# Reading an antibody interface on an Aha1-type domain

The target is an Activator of Hsp90 ATPase homologue 1/2-like C-terminal domain-containing protein from Promicromonospora, and the binder is an antibody Fv. Residues are numbered sequentially along each chain shown, not by an antibody scheme.

Target sequence: MNAKDYDLQVERDIDGAAGNVFDAFLAVYDEPLPDWVLHSERDLRVGGVWDITFRPPGADAFQEHRVFTAIDRPHRLEYSAAIHEAGGRTYETAVVLLITEAGDRSQAQLTQSGFPDEQTRDEFAAAWPDVLDLIPARITQ

Starting design: VH: EVQLVESGGGLVQPGGSLRLSCAASGFTIILYNITWVRQAPGKGLEWVSVIRLNGSTYYADSVKGRFTISRHNSKNTLFLQMNSLRAEDTAVYYCARSFFLRGMDVWGQGTTVTVSS VL: DIQMTQSPSSLSASVGDRVTITCRASQSIRFFLNWYQQKPGKAPKLLIFAANRLETGAPSRFSGSGSGTDFTLTISSLQPEDFATYYCQQVIHDSPWTFGQGTKLEIK

Predicted structure:
């Protein structure tokens, strides 16, 4: 409750094998782009960049500049995520995605740390379940 | 451009059924949460039902078991099937979209349901 | 379910006045509160989301504040077009997304 109030953790059960879920997570902002994504491009390697431009309805665009720091397909993905808000505020977070498999279903556990304030953390924590729910549509098999 | 249009309202007897439609244009409904909200004459807003982007559905206690929200993705249209209607279901019914939890930024103009003998 | 209580139920004010409307949640909803304006015969219109974030296109005289259980909508200088009913709404969980009972603002 004290020094770590600005981190989040979310969990989601997803229909799919871990490899498919891992690949689909990376593909959630691929073509065809969601209505609220203007651009998404990634270079999947440690040190590679994943740049995304979001435009929420009725709002100015903001950017995430992500850098992959660990890639252990299909169970673990880590990246830093620098958020460039429309108002000019910039902050850097760290994301860890863990995927565990039981049969033909997987559980995704995601943590993101380093938020500058409680409200920003809460807004991301509320969004992640919906983002993870986009994964099944991106599974190509 | 971005628009929601409700239809299917009307006069129905208690115990009857009605199916409301909500047609969306200018955006893809499966990328948003879509909510039915109703407003009885002279009263406030009442949340009725939501379909989340993953297809999960949720209902107010007052309508559980009687109402069913659904969507037809290729027609970009939502439905609210209303069964076992009661006088207290009389209201203007709105559909509205929300981007995650940012509130409902696009509303239809509403369709009126009157449940009366 | 989380109960949302608005105060006052109605008020009258003059053009140019500073107006505040409060909304109280029966348990913490953190920052997950929206404010809507509704004019007679019209659908509601989103003004504020996430307690304090102004919706694009909403007049800058509207502002929101609060977190947890106590929230305030402020109109810094009331205009004739602000005659309306105002609703708060909580959205902290998957459901339900309950509204307050509304506050009717009358302009003298």
């Amino acid at each position: 409750m004290n020094a770590k109030d600005y981190d989040l953790q979310v969990e989601r059960d997803i229909d799919g094998a871990a490899g498919n879920v891992f690949d689909a997570f990376l593909a959630v902002y691929d073509e065809p782009l969601p209505d609220w994504v203007l651009h998404s491009e990634r270079d999947l390697r440690v040190g590679g960049v994943w740049d995304i431009t979001f435009r929420p309805p009725g709002a100015d665009a903001f950017q995430e500049h992500r850098v992959f720091t660990a890639i252990d397909r299909p169970h673990r993905l880590e990246y830093s995520a620098a958020i460039h808000e429309a108002g000019g505020r910039t902050y850097e977070t760290a994301v860890v995605l863990l995927i565990t498999e039981a049969g033909d279903r997987s559980q995704a556990q995601l943590t993101q740390s380093g938020f500058p304030d409680e409200q920003t953390r809460d807004e991301f924590a509320a969004a992640w379940p919906d983002v993870l729910d986009l994964i099944p549509a991106r599974i190509t098999q | 451009e971005v628009q929601l249009v409700e239809s299917g309202g009307g006069l129905v007897q208690p115990g009857g059924s009605l199916r409301l439609s909500c047609a969306a244009s200018g955006f893809t409904i499966i990328l948003y949460n879509i909510t039915w909200v109703r407003q009885a004459p002279g009263k406030g807003l009442e949340w009725v039902s939501v379909i989340r982007l993953n297809g999960s559905t949720y209902y107010a206690d007052s309508v559980k078991g009687r109402f069913t929200i659904s969507r037809h993705n290729s027609k970009n249209t939502l439905f609210l099937q209303m069964n076992s209607l009661r006088a207290e279901d009389t209201a203007v019914y709105y559909c509205a979209r929300s981007f995650f939890l940012r509130g409902m930024d696009v509303w239809g103009q509403g369709t009126t349901v009157t449940v009366s003998s | 379910d989380i109960q949302m209580t608005q105060s006052p139920s109605s008020l009258s004010a003059s053009v140019g006045d500073r107006v505040t409307i409060t909304c109280r949640a029966s348990q913490s909803i953190r920052f997950f509160l929206n404010w809507y304006q509704q004019k007679p015969g019209k659908a509601p219109k989103l003004l504020i989301f996430a307690a304090n974030r102004l919706e694009t296109g909403a007049p800058s005289r509207f502002s929101g504040s609060g977190s947890g259980t106590d929230f305030t909508l402020t109109i810094s200088s009331l205009q004739p077009e602000d005659f309306a009913t105002y609703y708060c709404q909580q959205v902290i969980h998957d459901s339900p997304w309950t509204f307050g009972q509304g506050t009717k603002l009358e302009i003298k």

## The site

Every structure and every binding effect described here is computed, not measured.

The site joins two target loops, P32 to W36 and P56 to A59, to helical residues between E118 and R138. It mixes greasy surface (P34, W36, P57, A126, L134) with many acids (D35, D122, E123, D130, D133). In the starting model the heavy chain covers W36, the prolines and D130, while the light chain sits over Q119, D122, E123 and G58. The starting design is the first reference; each trial is compared with the reference of its moment.

## Heavy CDR-H1 and CDR-H2 over P34, D35 and D130

Trial 1: What happens when heavy L31→I, in CDR-H1, is paired with light T56→S, in CDR-L2?

Result: The pair is a poorer predicted binder, and the reference stays. Heavy L31 packs against target P34 and D35; I31 keeps P34 but trades D35 for L134. Light S56 still touches G58, though a backbone-to-backbone H-bond replaces the one from the T56 side chain. Heavy T28 loses its backbone H-bond to D35, while heavy Y32 gains one there. With losses and gains mixed, the contacts do not say which swap matters.

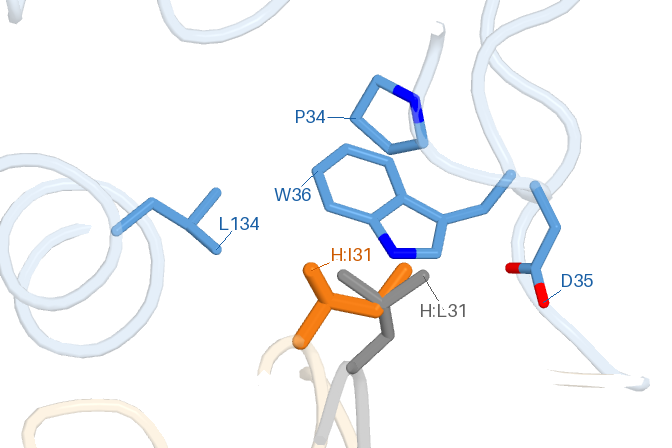
Heavy L31→I near target P34, D35, W36 and L134, with the old side chain gray, the new one orange and the target blue. Only one of the repeated predictions is pictured each time, with dashes for its possible hydrogen bonds; the text goes by what most predictions agree on, which may be fewer bonds.

Trial 2: Can heavy L53→Y, in CDR-H2, use an aromatic ring beside the helix?

Result: The calculation shows a large predicted loss, so the reference is kept. L53 packs on target D130. The model cannot place Y53 with confidence, so there is no reliable new contact to read. The bulkier ring may simply fit poorly here, but that is an inference.

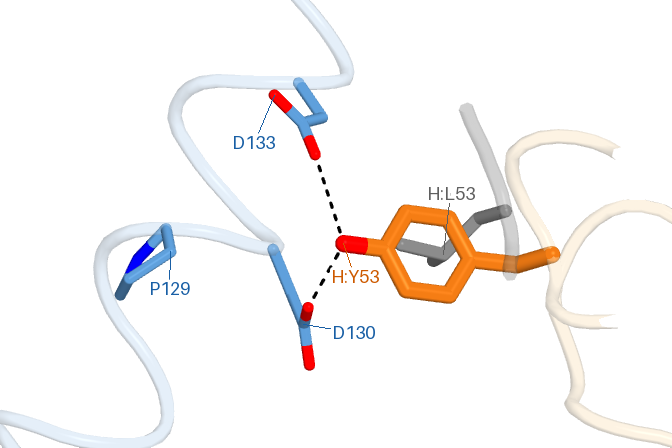
Heavy L53→Y near target P129, D130 and D133.

Trial 3: What do heavy L31→E and light F31→P, one in each chain's first CDR, do together?

Result: Predicted binding is about unchanged, and the reference stays. Heavy E31 still packs on target P34 and D35, and adds a side-chain H-bond to the backbone of D35 and a backbone H-bond to W36. It also brings a negative charge close to acidic D35. Light P31 keeps Q119 and exchanges E118 for D122. Perhaps the new H-bonds and the like-charge repulsion roughly cancel.

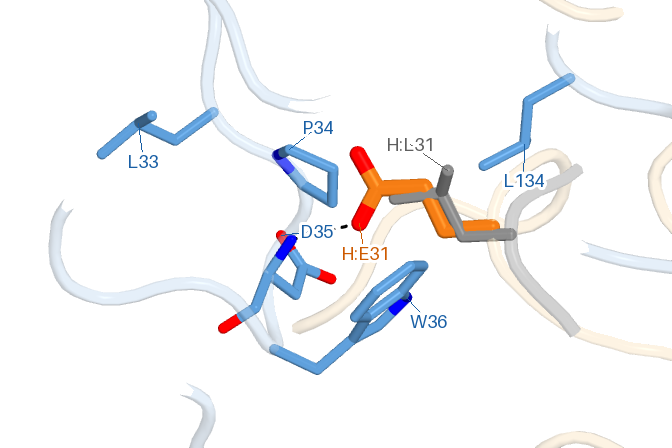
Heavy L31→E near target L33, P34, D35, W36 and L134.

## Light CDR-L1 and CDR-L2, and heavy R52

Trial 4: How do light F31→K, in CDR-L1, and light E55→Y, in CDR-L2, fare as a pair?

Result: Predicted affinity increases, and this design becomes the reference. F31 packs on target E118 and Q119; K31 keeps only Q119. E55 has no steady contact, whereas Y55 packs on P57 and G58. On the heavy chain, N33 gains an H-bond to D130 and R52 a salt bridge with D133. A lysine suits this acidic side of the target and a tyrosine suits a proline, but the trial cannot divide the credit.

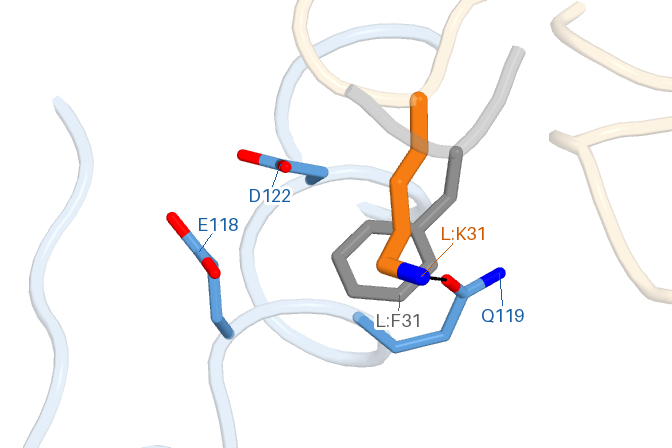
Light F31→K near target E118, Q119 and D122.

Trial 5: What if heavy R52→M, in CDR-H2, comes with light K31→R, in CDR-L1?

Result: The pair is strongly disfavored by the calculation, and the reference holds. Heavy R52 forms salt bridges with target D130 and D133, despite having the like charge of R12 nearby. M52 makes no steady contact. Light R31 keeps its packing on Q119 and adds an H-bond. The likeliest reason is the lost positive charge between two acids, though the swaps were not separated.

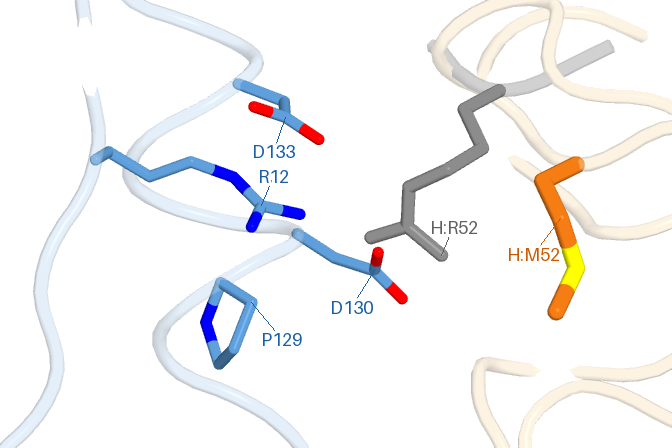
Heavy R52→M near target R12, P129, D130 and D133.

## Around W36, E123 and L134

Trial 6: Do heavy I30→L and heavy Y32→Q, both in CDR-H1, suit the loop?

Result: Predicted binding is reduced, and the reference stays. I30 makes only a marginal contact with target L134, and L30 makes none that is steady. Y32 packs on W36; Q32 instead forms an H-bond to D35. Losing the aromatic partner of W36 is a plausible reason, but the trial does not isolate it.

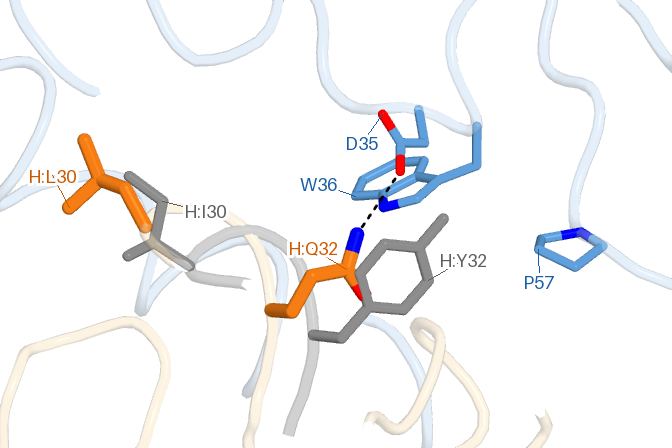
Heavy Y32→Q and I30→L near target D35, W36 and P57.

Trial 7: Can light R53→Y, in CDR-L2, replace a charge with a ring?

Result: It is a poorer predicted binder, and the reference is kept. R53 makes a salt bridge with target E123. Y53 packs on E123 and forms an H-bond to it, but light N52 loses its H-bond to Q119. The loss of the salt bridge together with that neighboring H-bond may explain the drop.

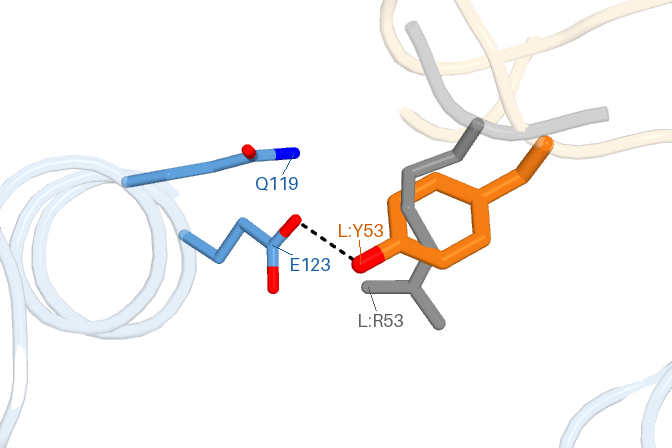
Light R53→Y near target Q119 and E123.

Trial 8: What follows from heavy L53→V, in CDR-H2, with heavy R102→G, in CDR-H3?

Result: There is a large predicted loss, and the reference stays. L53 packs on target D130, D133 and L134; the shorter V53 holds D133 and L134 but not D130. Position 102 has no steady contact before or after. The reduced reach of valine may contribute, although an effect of the glycine cannot be excluded.

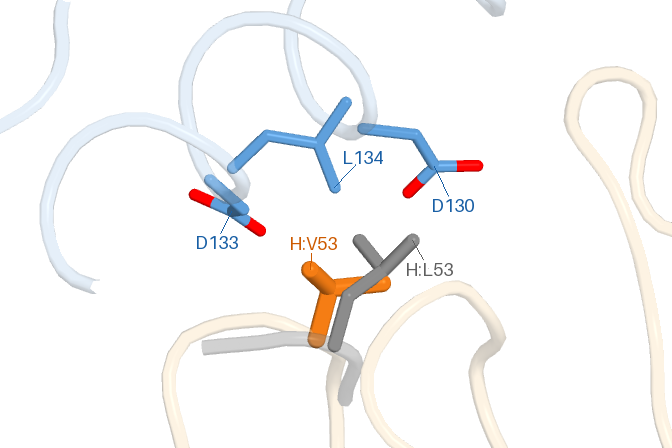
Heavy L53→V near target D130, D133 and L134.

## Heavy CDR-H3 and light R53

Trial 9: Is heavy F99→L, in CDR-H3, a useful trade of ring for smaller side chain?

Result: Yes: the swap is favored by the calculation and becomes the reference. F99 packs on target P57 alone, while L99 packs on W36, P57 and D130. Here the smaller greasy side chain seems to settle better against the surface, and as a lone swap it owns the gain.

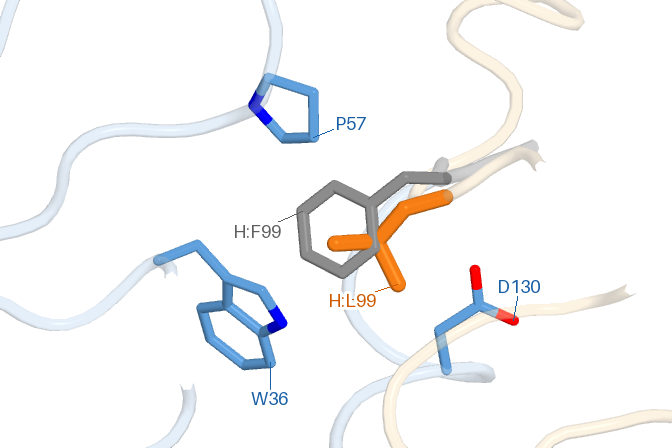
Heavy F99→L near target W36, P57 and D130.

Trial 10: Does light R53→K, in CDR-L2, change anything when the charge is kept?

Result: Predicted binding is about unchanged, so the reference stays. Both R53 and K53 form a salt bridge with target E123. The shared positive charge is a simple reason for the similar outcome.

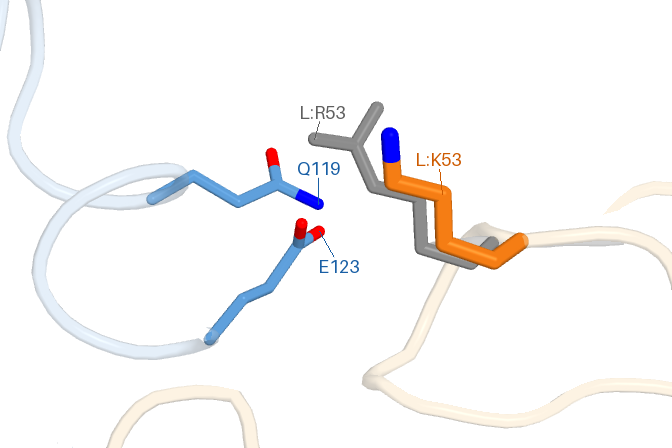
Light R53→K near target Q119 and E123.

Trial 11: How does heavy L101→D, in CDR-H3, sit against the helix?

Result: Predicted affinity decreases, and the reference is kept. Both L101 and D101 pack on target A126, but light K31 loses its contact with Q119. An acid is probably a poor match for apolar A126, with acidic E123 in the same region.

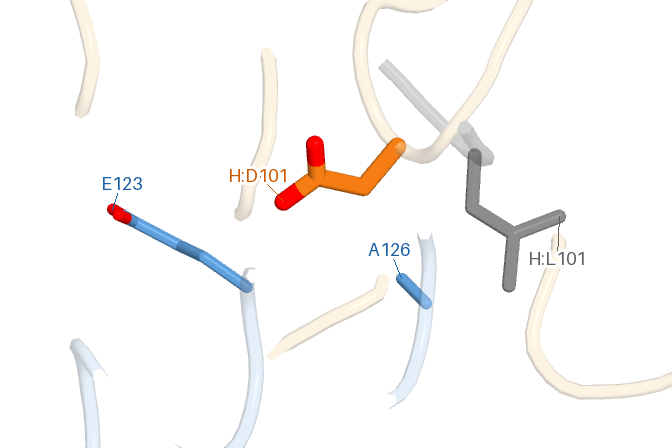
Heavy L101→D near target E123 and A126.

Trial 12: Can heavy F100→R, in CDR-H3, exploit the acidic surroundings?

Result: The calculation gives a predicted loss, and the reference stays. F100 packs on target W36, A127, D130 and V131. R100 packs on P129 instead; the backbone H-bond to D130 survives. Heavy N54 also loses its H-bond to D133. The charge appears not to repay the lost greasy packing.

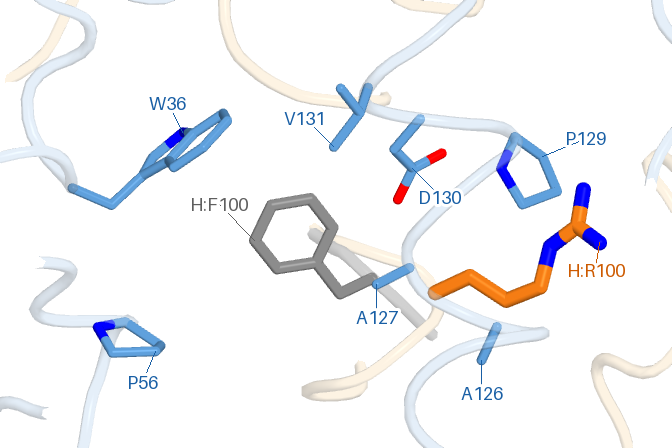
Heavy F100→R near target W36, P56, A126, A127, P129, D130 and V131.

## Heavy CDR-H1 and CDR-H2 again, and the light edge

Trial 13: What do heavy L31→Y, in CDR-H1, and heavy L53→I, in CDR-H2, do together?

Result: The pair is a better predicted binder and becomes the reference. L31 packs on target P34 only. Y31 packs on L33, P34, W36 and L134, and its side chain forms an H-bond to the backbone of P32. I53 keeps all of L53's contacts, with D130, D133 and L134. The broader contact of Y31 is the likelier source of the gain, though the two swaps were not tested apart.

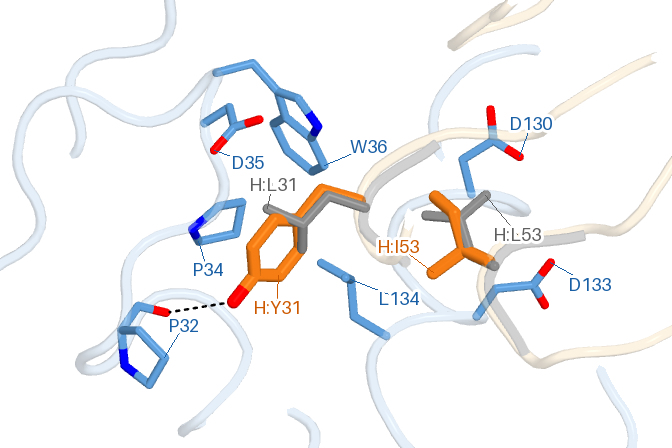
Heavy L31→Y and L53→I near target P32, P34, D35, W36, D130, D133 and L134.

Trial 14: Does light R53→H, in CDR-L2, hold the same edge?

Result: Predicted binding is about unchanged, and the reference stays. R53's salt bridge with target E123 gives way to H-bonds and packing with both Q119 and E123. The added Q119 contact may offset the lost salt bridge.

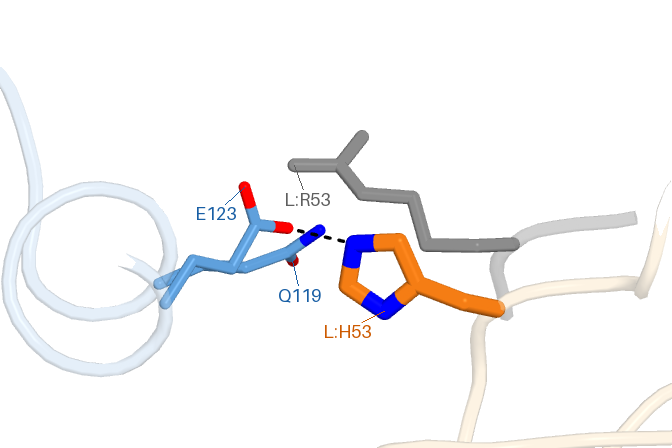
Light R53→H near target Q119 and E123.

The best design overall is therefore the one from trial 13, carrying light K31 and Y55 and heavy L99, Y31 and I53. Its predicted gain over the starting design is large.

Final design: VH: EVQLVESGGGLVQPGGSLRLSCAASGFTIIYYNITWVRQAPGKGLEWVSVIRINGSTYYADSVKGRFTISRHNSKNTLFLQMNSLRAEDTAVYYCARSLFLRGMDVWGQGTTVTVSS VL: DIQMTQSPSSLSASVGDRVTITCRASQSIRKFLNWYQQKPGKAPKLLIFAANRLYTGAPSRFSGSGSGTDFTLTISSLQPEDFATYYCQQVIHDSPWTFGQGTKLEIK

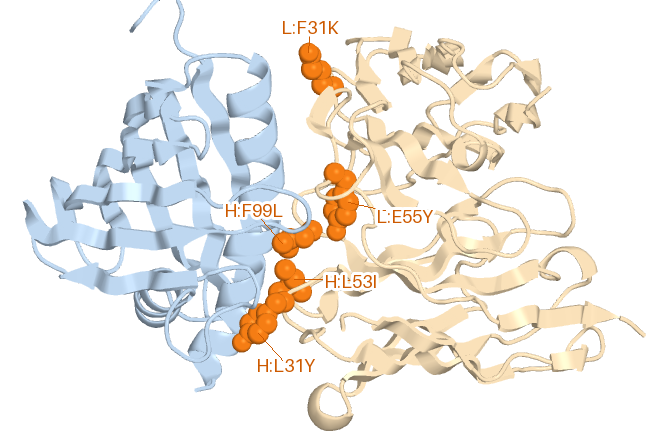
The whole final complex, with the target pale blue, the binder pale orange and the side chains that differ from the start as orange spheres.

## What this target wants from a binder

The predictions favor greasy and aromatic side chains over the W36 and proline surface. Heavy 99 prefers leucine to phenylalanine, heavy 100 prefers phenylalanine to arginine, and heavy 101 prefers leucine to aspartate. Heavy 31 does well as tyrosine and heavy 32 seems best left as tyrosine, but both lessons come from paired swaps.

At heavy 53, a mid-sized greasy side chain is favored: leucine and isoleucine both appear in good designs, tyrosine is strongly disfavored, and valine falls in a pair that does badly. Heavy 52 appears to need arginine's positive charge between D130 and D133.

On the light chain, position 53 should keep a polar partner for E123. Arginine, lysine and histidine are predicted to be about equal, and tyrosine poorer. Lysine at 31 and tyrosine at 55 are favored as a pair. What to avoid is an acid against A126, a charge in place of F100, and the loss of positive charge beside the paired acids.